User: An asparagine in a target loop is hydrogen-bonded by three framework residues of my nanobody. The target is a DUF5640 domain-containing protein from Dyadobacter.

Target sequence: MKVKYLLTMILALTIFAVAAKDLKTANDLIGTWKYTVSNVPPEYETGVMTFEEKDNKTTGYLGQQERMEMKELTVDQGKVTFKLDFQGGILTVTMTQDGDKLSGTIVSQDGEFPITAVKEPAK

Starting nanobody: EVQLLESGGGEVQPGGSLRLSCAASGFTISTSAMSWYRQAPGKQREWVSVIYSDGSTRYAESVKGRFTISRDNAKNTLYLQMSSLRAEDTAVYYCAKMNIGRHIIYPAYWGQGTLVTVKP

Structure prediction before any mutation:
């Protein structure tokens, strides 16, 4: 194999490795997360969030059965923001991703309270 | 307008009992999830108990077996019967009307609180 083809193959592999790392970082949110909210009744303290790629965009859901779709979901450089609409009220959730962890706040009309989540292993 | 007014607080000896009341107006208590919260000096407000619209109840572990949440729908009033009181139960107790969704619950409206002091 001539040296110029070897260098071309090495450069192409380096470009694919960088692209794969960037794609993996973009997909780190995709999957199932167990969230925790404190100071509420026990049956609401923990739950599941799921982020999926659908029609080339990220969609998010709360729950496993009768899932509630996240409204106005945005994901920007590890910042995750969405709205939940129920009982005529809107909750705004803002979280920061650090690897397999999400942490942030849920904001209501009358205050805010913390939320954390840990990414569950893929099955 | 939603209003919640707590009463029934006071000083009590260890092992004693008190009954707290929360008079509600501006909504029908029987169609809502209602909670008691408490805040000890220098601590975060913490959840104590809930009664759901179907009448089912839940309690924080620290109060199970000692506290009973109930309501009188004709009087639109929530109650907390406290017994076997301990020094660590000293707090301002708050009534809350909860907003409840399929997966999320949160306190949406608060009363002004009633002080319970358990003497050392």
């Amino acid at each position: 194999m001539k040296v110029k083809y070897l260098l071309t193959m090495i450069l192409a592999l380096t470009i694919f490795a960088v692209a794969a790392k960037d794609l993996k970082t973009a997909n780190d949110l995709i999957g199932t997360w167990k969230y925790t909210v404190s100071n509420v009744p026990p049956e609401y303290e923990t739950g599941v969030m799921t982020f999926e790629e659908k029609d080339n965009k990220t969609t998010g859901y709360l729950g496993q059965q009768e899932r509630m779709e996240m409204k106005e979901l945005t994901v920007d450089q590890g910042k995750v923001t969405f709205k939940l609409d129920f009982q005529g009220g809107i909750l705004t959730v803002t979280m920061t991703q650090d690897g397999d962890k999400l942490s942030g706040t849920i904001v209501s009309q009358d205050g805010e309270f913390p939320i954390t989540a840990v990414k569950e292993p893929a099955k | 307008e939603v209003q919640l007014l707590e009463s029934g607080g006071g000083e009590v000896q260890p092992g004693g009992s008190l009954r707290l009341s929360c008079a509600a107006s501006g909504f029908t208590i029987s169609t809502s999830a209602m909670s008691w919260y408490r805040q000890a000096p220098g601590k975060q407000r913490e959840w104590v108990s809930v009664i759901y619209s179907d009448g089912s109840t839940r309690y924080a572990e620290s109060v199970k077996g000692r506290f009973t949440i109930s309501r009188d729908n004709a009087k639109n009033t929530l109650y907390l019967q406290m017994s076997s009181l301990r020094a660590e139960d000293t707090a301002v107790y708050y009534c809350a009307k909860m907003n409840i969704g399929r997966h999320i619950i949160y306190p949406a409206y608060w009363g002004q609180g009633t002080l319970v002091t358990v003497k050392p």

What else makes contact?

Reply: Beside that asparagine, N39, target P41, E43 and Y44 meet CDR2, while CDR3 reaches hydrophobic strand residues such as target L62, F86 and L91. Numbering is sequential along each chain, not an antibody scheme. All structures and outcomes here come from computation, not experiment.

User: The first trial combines N99K and I104F in CDR3. N99 grazes target F86 and Q87, and I104 rests on target L62. Tighter, looser or the same?

Reply: Looser, by prediction, so the start remains the working design. K99 only skims target Q87 and Q109, while F104 spreads across the hydrophobic patch. The contacts don't explain the loss.

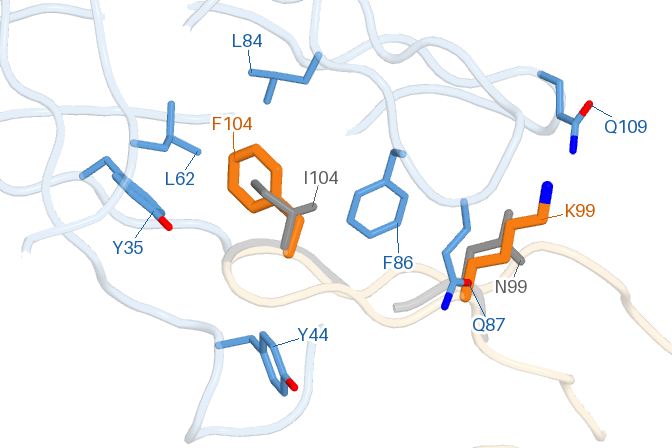
I104F and N99K near target L62, F86 and Q87, with old side chains gray, new ones orange and target residues blue. These views use one predicted model apiece and draw its polar contacts as dashes; the text counts only contacts that most of the models share.

User: R58 in CDR2 forms a salt bridge with target E43, and I105 in CDR3 lies against target V40, P41 and Y44. Is R58Y with I105P likely to hurt?

Reply: Yes, the predicted harm is large, and no reliable bound arrangement emerges. Proline may distort CDR3, but the two mutations aren't separated.

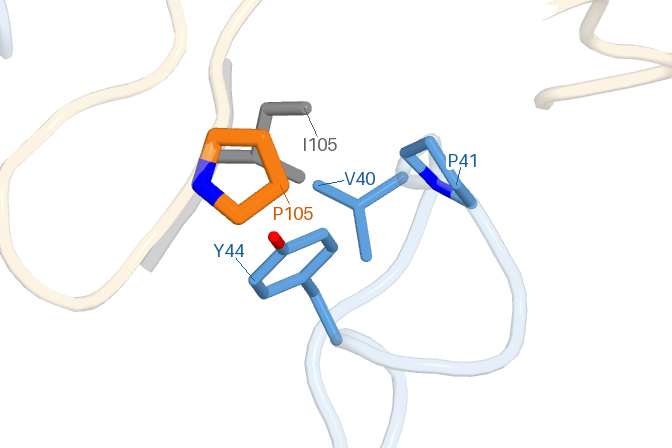
I105P beside target V40, P41 and Y44.

User: What is the effect of R58K alone, opposite target E43?

Reply: Neutral, as modelled, so R58 stays. Lysine touches E43 without the salt bridge, suggesting that the bridge contributes little.

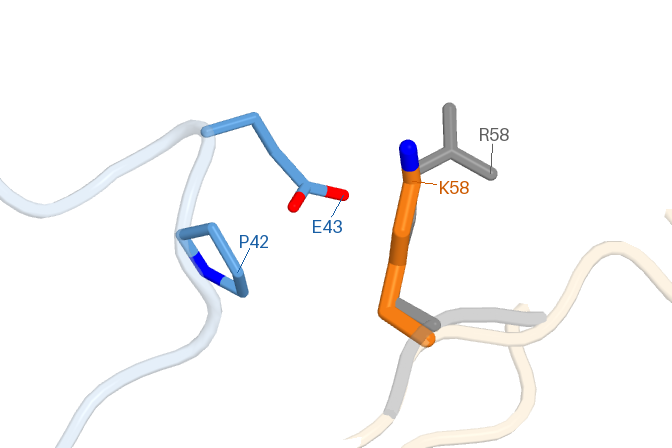
R58K beside target P42 and E43.

User: H103 in CDR3 touches target L62 and G63 and hydrogen-bonds to Y35 and the backbone of L62 and E66. Is H103F predicted to be the better binder?

Reply: Yes, predicted better, and it joins the working design. Phenylalanine gives up the side-chain hydrogen bonds but keeps target L62 and G63 and adds M68. Covering nonpolar surface is probably worth more here.

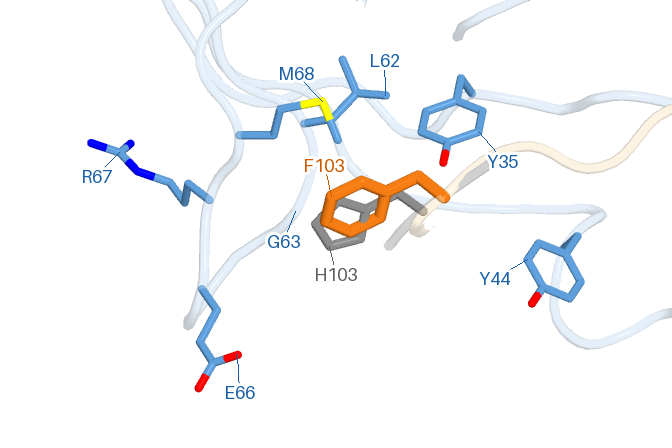
H103F among target L62, G63, E66 and M68.

User: A108 in CDR3 sits against target D110. After A108S, is binding more or less avid?

Reply: Apparently neither; computed binding is unchanged, and alanine stays. Serine only brushes D110, gaining no hydrogen bond from its hydroxyl.

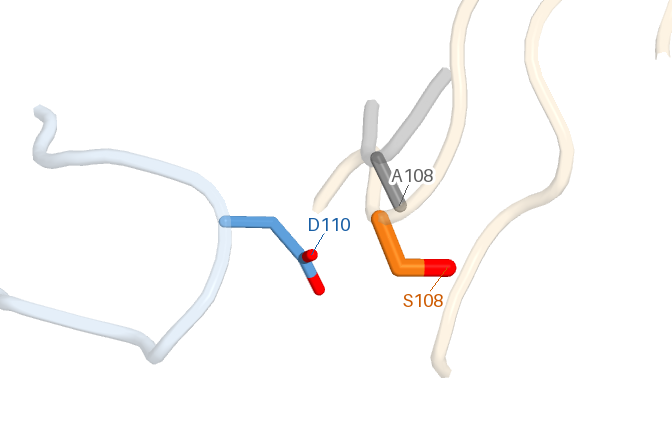
A108S beside target D110.

User: I100 in CDR3 leans on target Y44. Does I100V, together with A108S by target D110, disrupt association?

Reply: No, predicted association is unaffected, and neither is kept. Both contacts fade, perhaps offset as binder R58 reaches target P42 and the binder's G101 backbone hydrogen-bonds to target Y44.

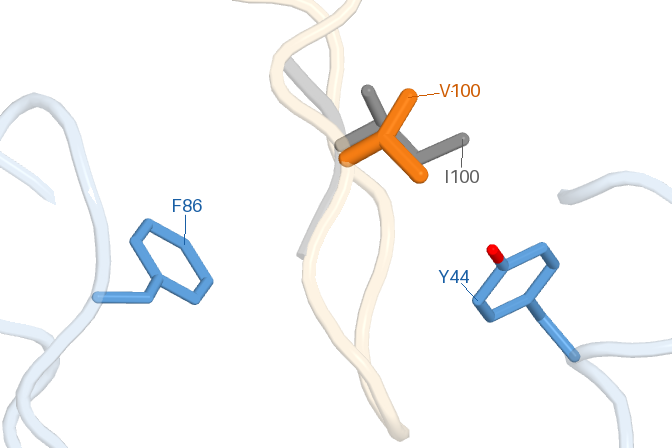
I100V near target Y44 and F86.

User: Binder I104 now touches target F86 and L91, and A108 still meets target D110. What is the verdict on I104F with A108S?

Reply: Tighter, by prediction, and both carry forward. The ring nestles among target Y35, V37, L62, L84, L91, I106 and I115, although binder R102 loses its salt bridge to target E66. Since A108S alone is neutral, better filling of this pocket likely explains the gain. The first trial's loss may therefore reflect I104F's different neighbours there, K99 and H103.

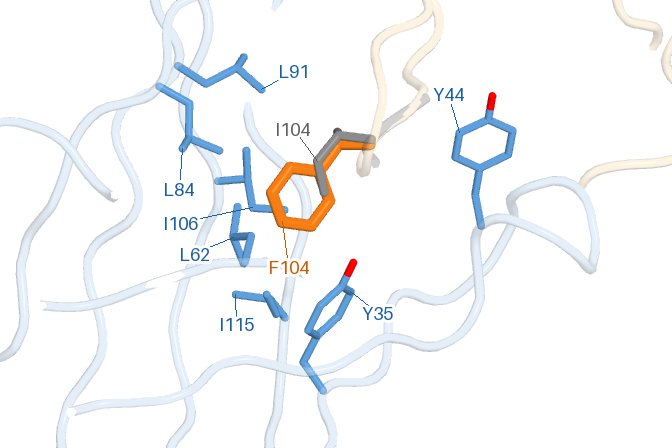
I104F among target Y35, L62, L84, L91, I106 and I115.

User: G101 in CDR3 hardly reaches target Y44 and F86, while I105 covers target V40, P41 and Y44. Are G101F and I105F likely to hurt?

Reply: Yes, they are expected to, and are dropped. F101 gains contacts around target F86 and L91, and F105 keeps the same partners. However, binder N99 and Y106 slip off target F86, so the added bulk may displace its neighbours.

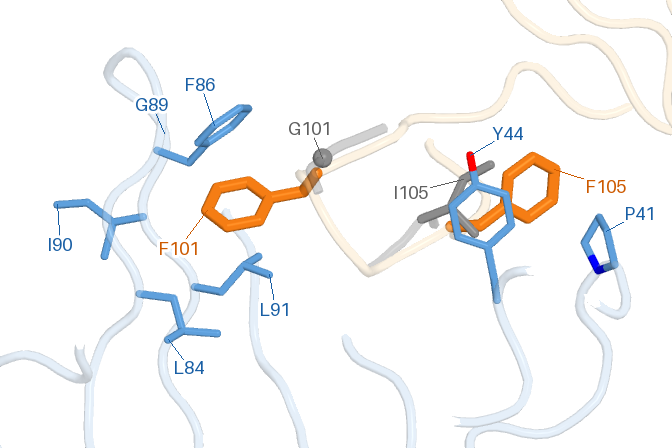
G101F and I105F near target P41, Y44, F86 and L91.

User: R102 in CDR3 hydrogen-bonds to the target's E66 backbone and lies along M68. What is the effect of R102F?

Reply: Negative, as computed. The ring touches E66 but loses both the hydrogen bond and M68, and binder N99 leaves target F86. This position seems to suit a long, polar side chain.

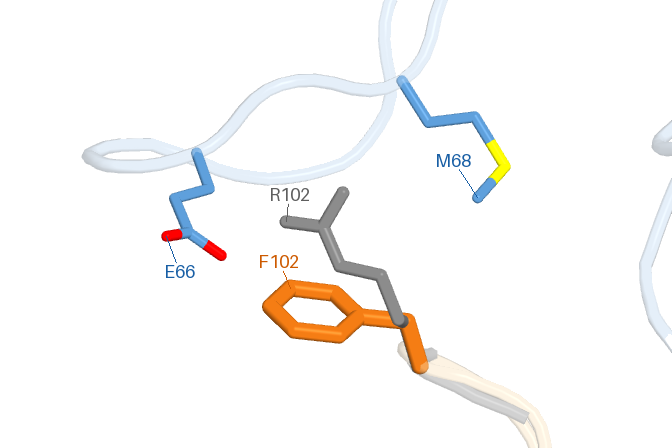
R102F beside target E66 and M68.

User: Suppose that arginine changes by R102I, while F103W replaces the ring on target L62, G63 and M68. Is that a better binder?

Reply: No, predicted worse. I102 merely grazes target Y44. W103 extends to target L84 and L91, while binder F104 loses target Y35, L62 and L84. The rings may compete for room, though losing arginine could suffice.

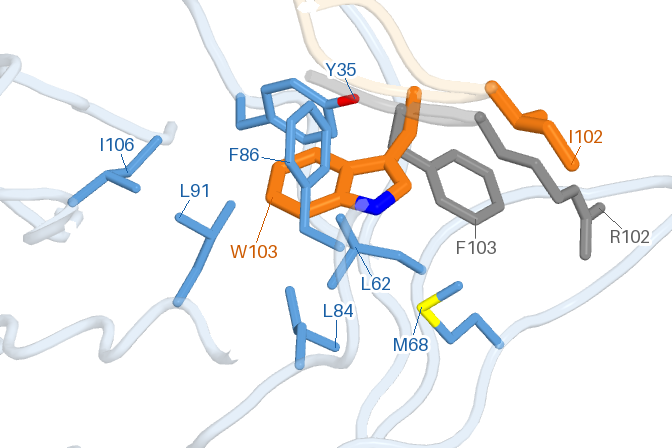
F103W and R102I near target Y35, L62, M68 and L84.

User: Y52 in CDR2 hydrogen-bonds to target E43 and presses against E43 and Y44. After Y52T, does the nanobody bind more or less avidly?

Reply: Far less avidly, the prediction says. Threonine makes no lasting contact, presumably because it is too short to reach the loop with either its hydroxyl or its methyl group.

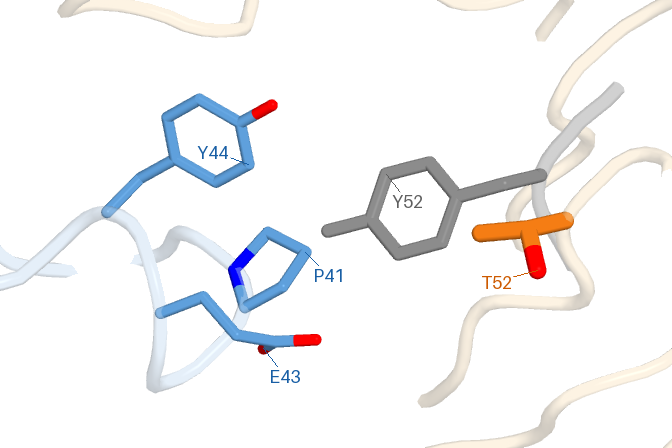
Y52T near target P41, E43 and Y44.

User: Binder G101 skims target Y44 and F86, and F104 fills the hydrophobic pocket. Does G101L with F104M disrupt association?

Reply: Yes, modelled association weakens. L101 reaches target M68 and F86, but M104 misses target V37 and I115, and two binder residues lose target D110. Poorer filling, loss of glycine's flexibility or both could be responsible.

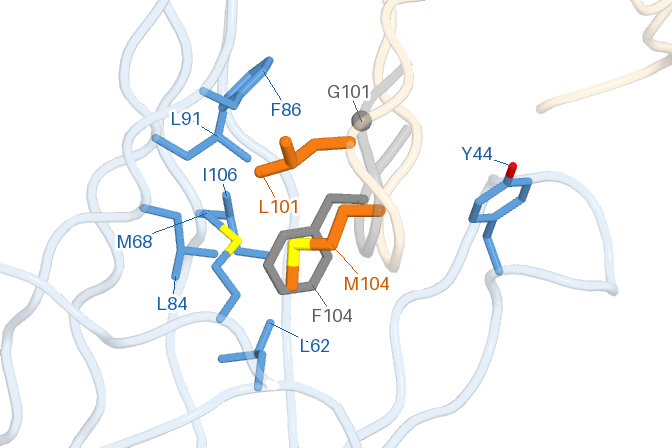
F104M and G101L near target L62, M68, F86 and L91.

User: Binder N99 now rests on target F86, and Y106 in CDR3 on target F86, L91, S108, D110 and F113. With N99K and Y106L, is binding tighter, looser or the same?

Reply: Tighter, as predicted, and both enter the working design. K99 lies against target F86 and Q87 and forms a salt bridge with D110. L106 keeps target F86, L91 and F113, and binder P107 now meets F113 too. The smaller leucine may give lysine access to D110, a pairing absent in the first trial, but neither mutation is isolated.

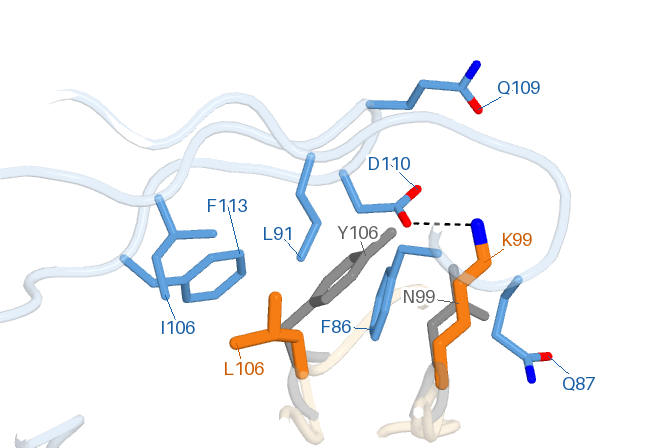
Y106L and N99K near target F86, Q87, D110 and F113.

User: Is it likely to hurt if K99D replaces that bridging lysine and I105Y the isoleucine on target V40, P41 and Y44?

Reply: Yes, predicted binding falls sharply. Aspartate loses the bridge and may repel target D110, while tyrosine keeps only Y44. Binder I100 also loses target Y44 and Q87. Either mutation could contribute.

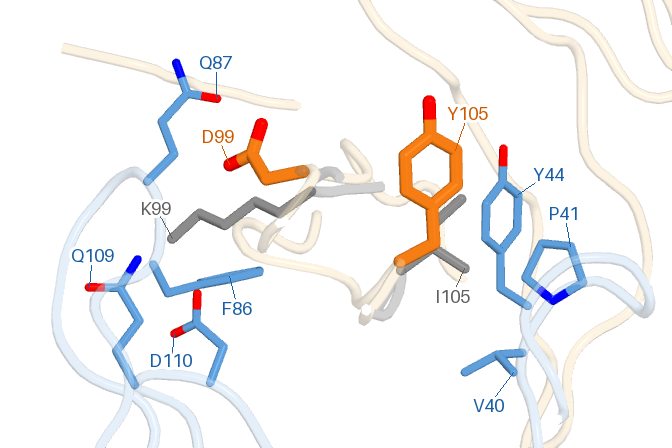
K99D and I105Y near target V40, P41, Y44 and D110.

User: Binder F103 touches target L62, G63 and M68, and its backbone hydrogen-bonds to Y35. What does F103I do?

Reply: Neutral, by prediction, so F103 stays. Isoleucine retains only L62 and M68, suggesting that hydrophobic contact with those two matters more than aromaticity.

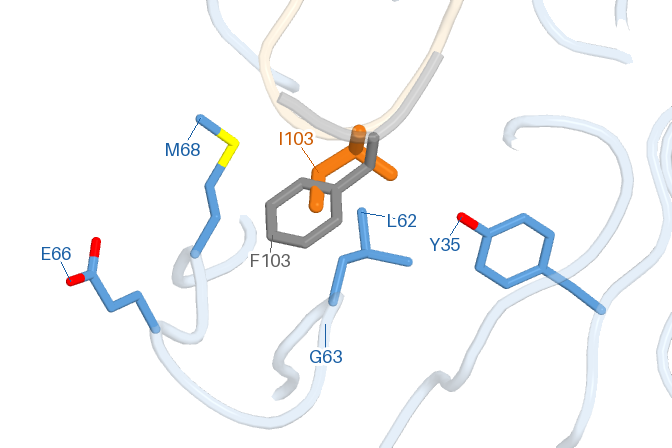
F103I near target Y35, L62, G63 and M68.

User: V50 in CDR2 touches target P41. Does V50F, with F104I in the hydrophobic pocket, make a better binder?

Reply: No, predicted worse. F50 still meets only P41, and I104 reaches just target Y35, F86 and L91. An underfilled pocket is plausible, though V50F may share the blame.

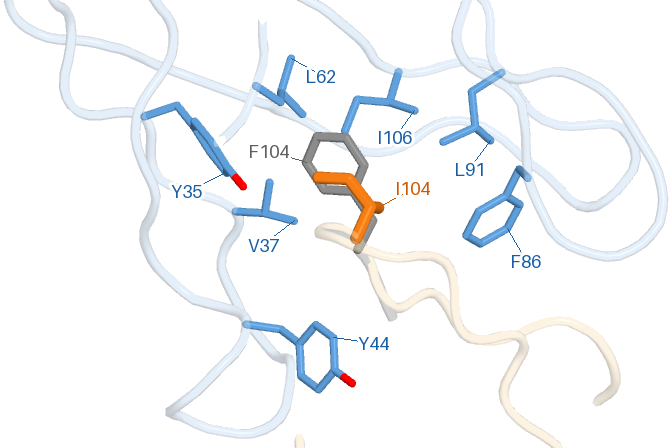
F104I among target Y35, V37, L62, F86 and L91.

User: Binder K99 pairs with target D110, and F103 covers target L62, G63 and M68. After K99Y and F103H, is binding more or less avid?

Reply: Much less avid, as modelled. Tyrosine keeps target F86 and Q87 without the salt bridge, and histidine trades M68 for a hydrogen bond to the target's E66 backbone. Both losses probably matter.

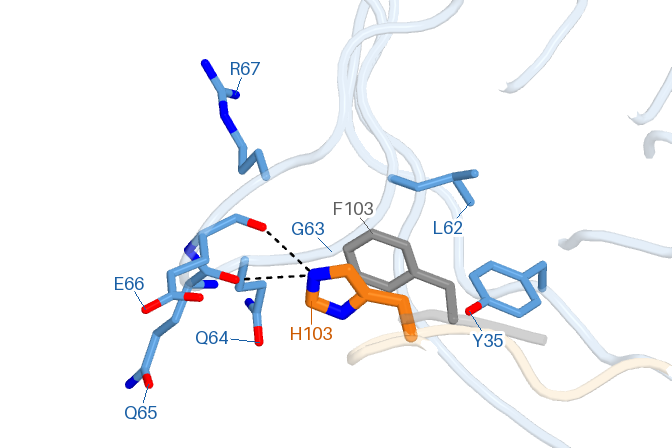
F103H near target Y35, L62, G63 and E66.

User: Binder R58 touches target P42 and bridges to E43. Does R58S disrupt association?

Reply: No, computed association is about the same, and R58 stays. Serine keeps P42 and hydrogen-bonds to E43, so a positive charge seems unnecessary.

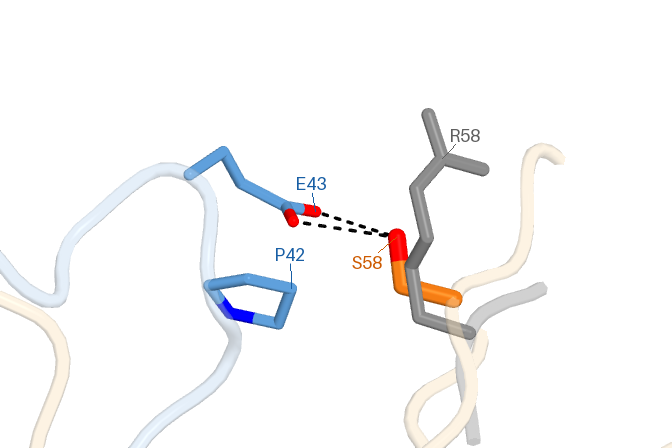
R58S beside target P42 and E43.

User: Which design is best overall?

Reply: The one carrying N99K, H103F, I104F, Y106L and A108S, which is predicted to bind far better than the start.

Final sequence: EVQLLESGGGEVQPGGSLRLSCAASGFTISTSAMSWYRQAPGKQREWVSVIYSDGSTRYAESVKGRFTISRDNAKNTLYLQMSSLRAEDTAVYYCAKMKIGRFFILPSYWGQGTLVTVKP

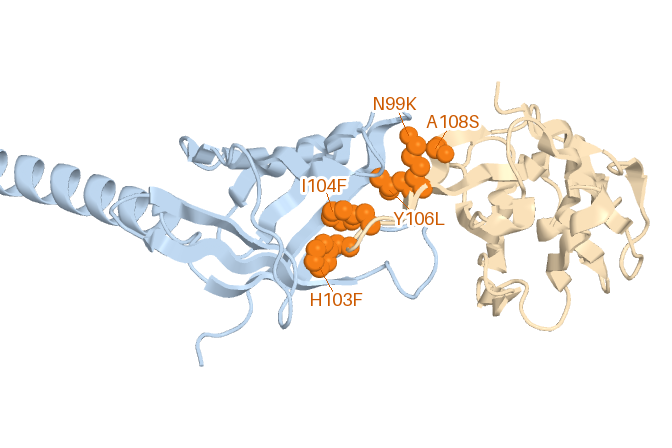
The final complex, with the target pale blue, the binder pale orange and the mutated side chains as orange spheres.

User: What does this target want from a binder?

Reply: The predictions favor a CDR3 that fits the target's hydrophobic strands: phenylalanine at binder 104 for the pocket, phenylalanine or isoleucine at 103 for target L62 and M68, and leucine at 106 together with lysine at 99, which pairs with target D110. They also favor keeping binder R102 by target E66, and binder Y52 on target E43 and Y44. Framework residues Y37, R45 and W47 hold target N39, though no trial varies them. Binder positions 58, 100 and 108 tolerate some substitution.

They argue against shortening binder Y52 or making position 102 hydrophobic. On the weaker evidence of paired mutations, they also disfavor bulk at 101, tryptophan at 103, nonaromatic residues at 104, proline or aromatics in place of I105, and removing the positive charge at 99 once it reaches target D110.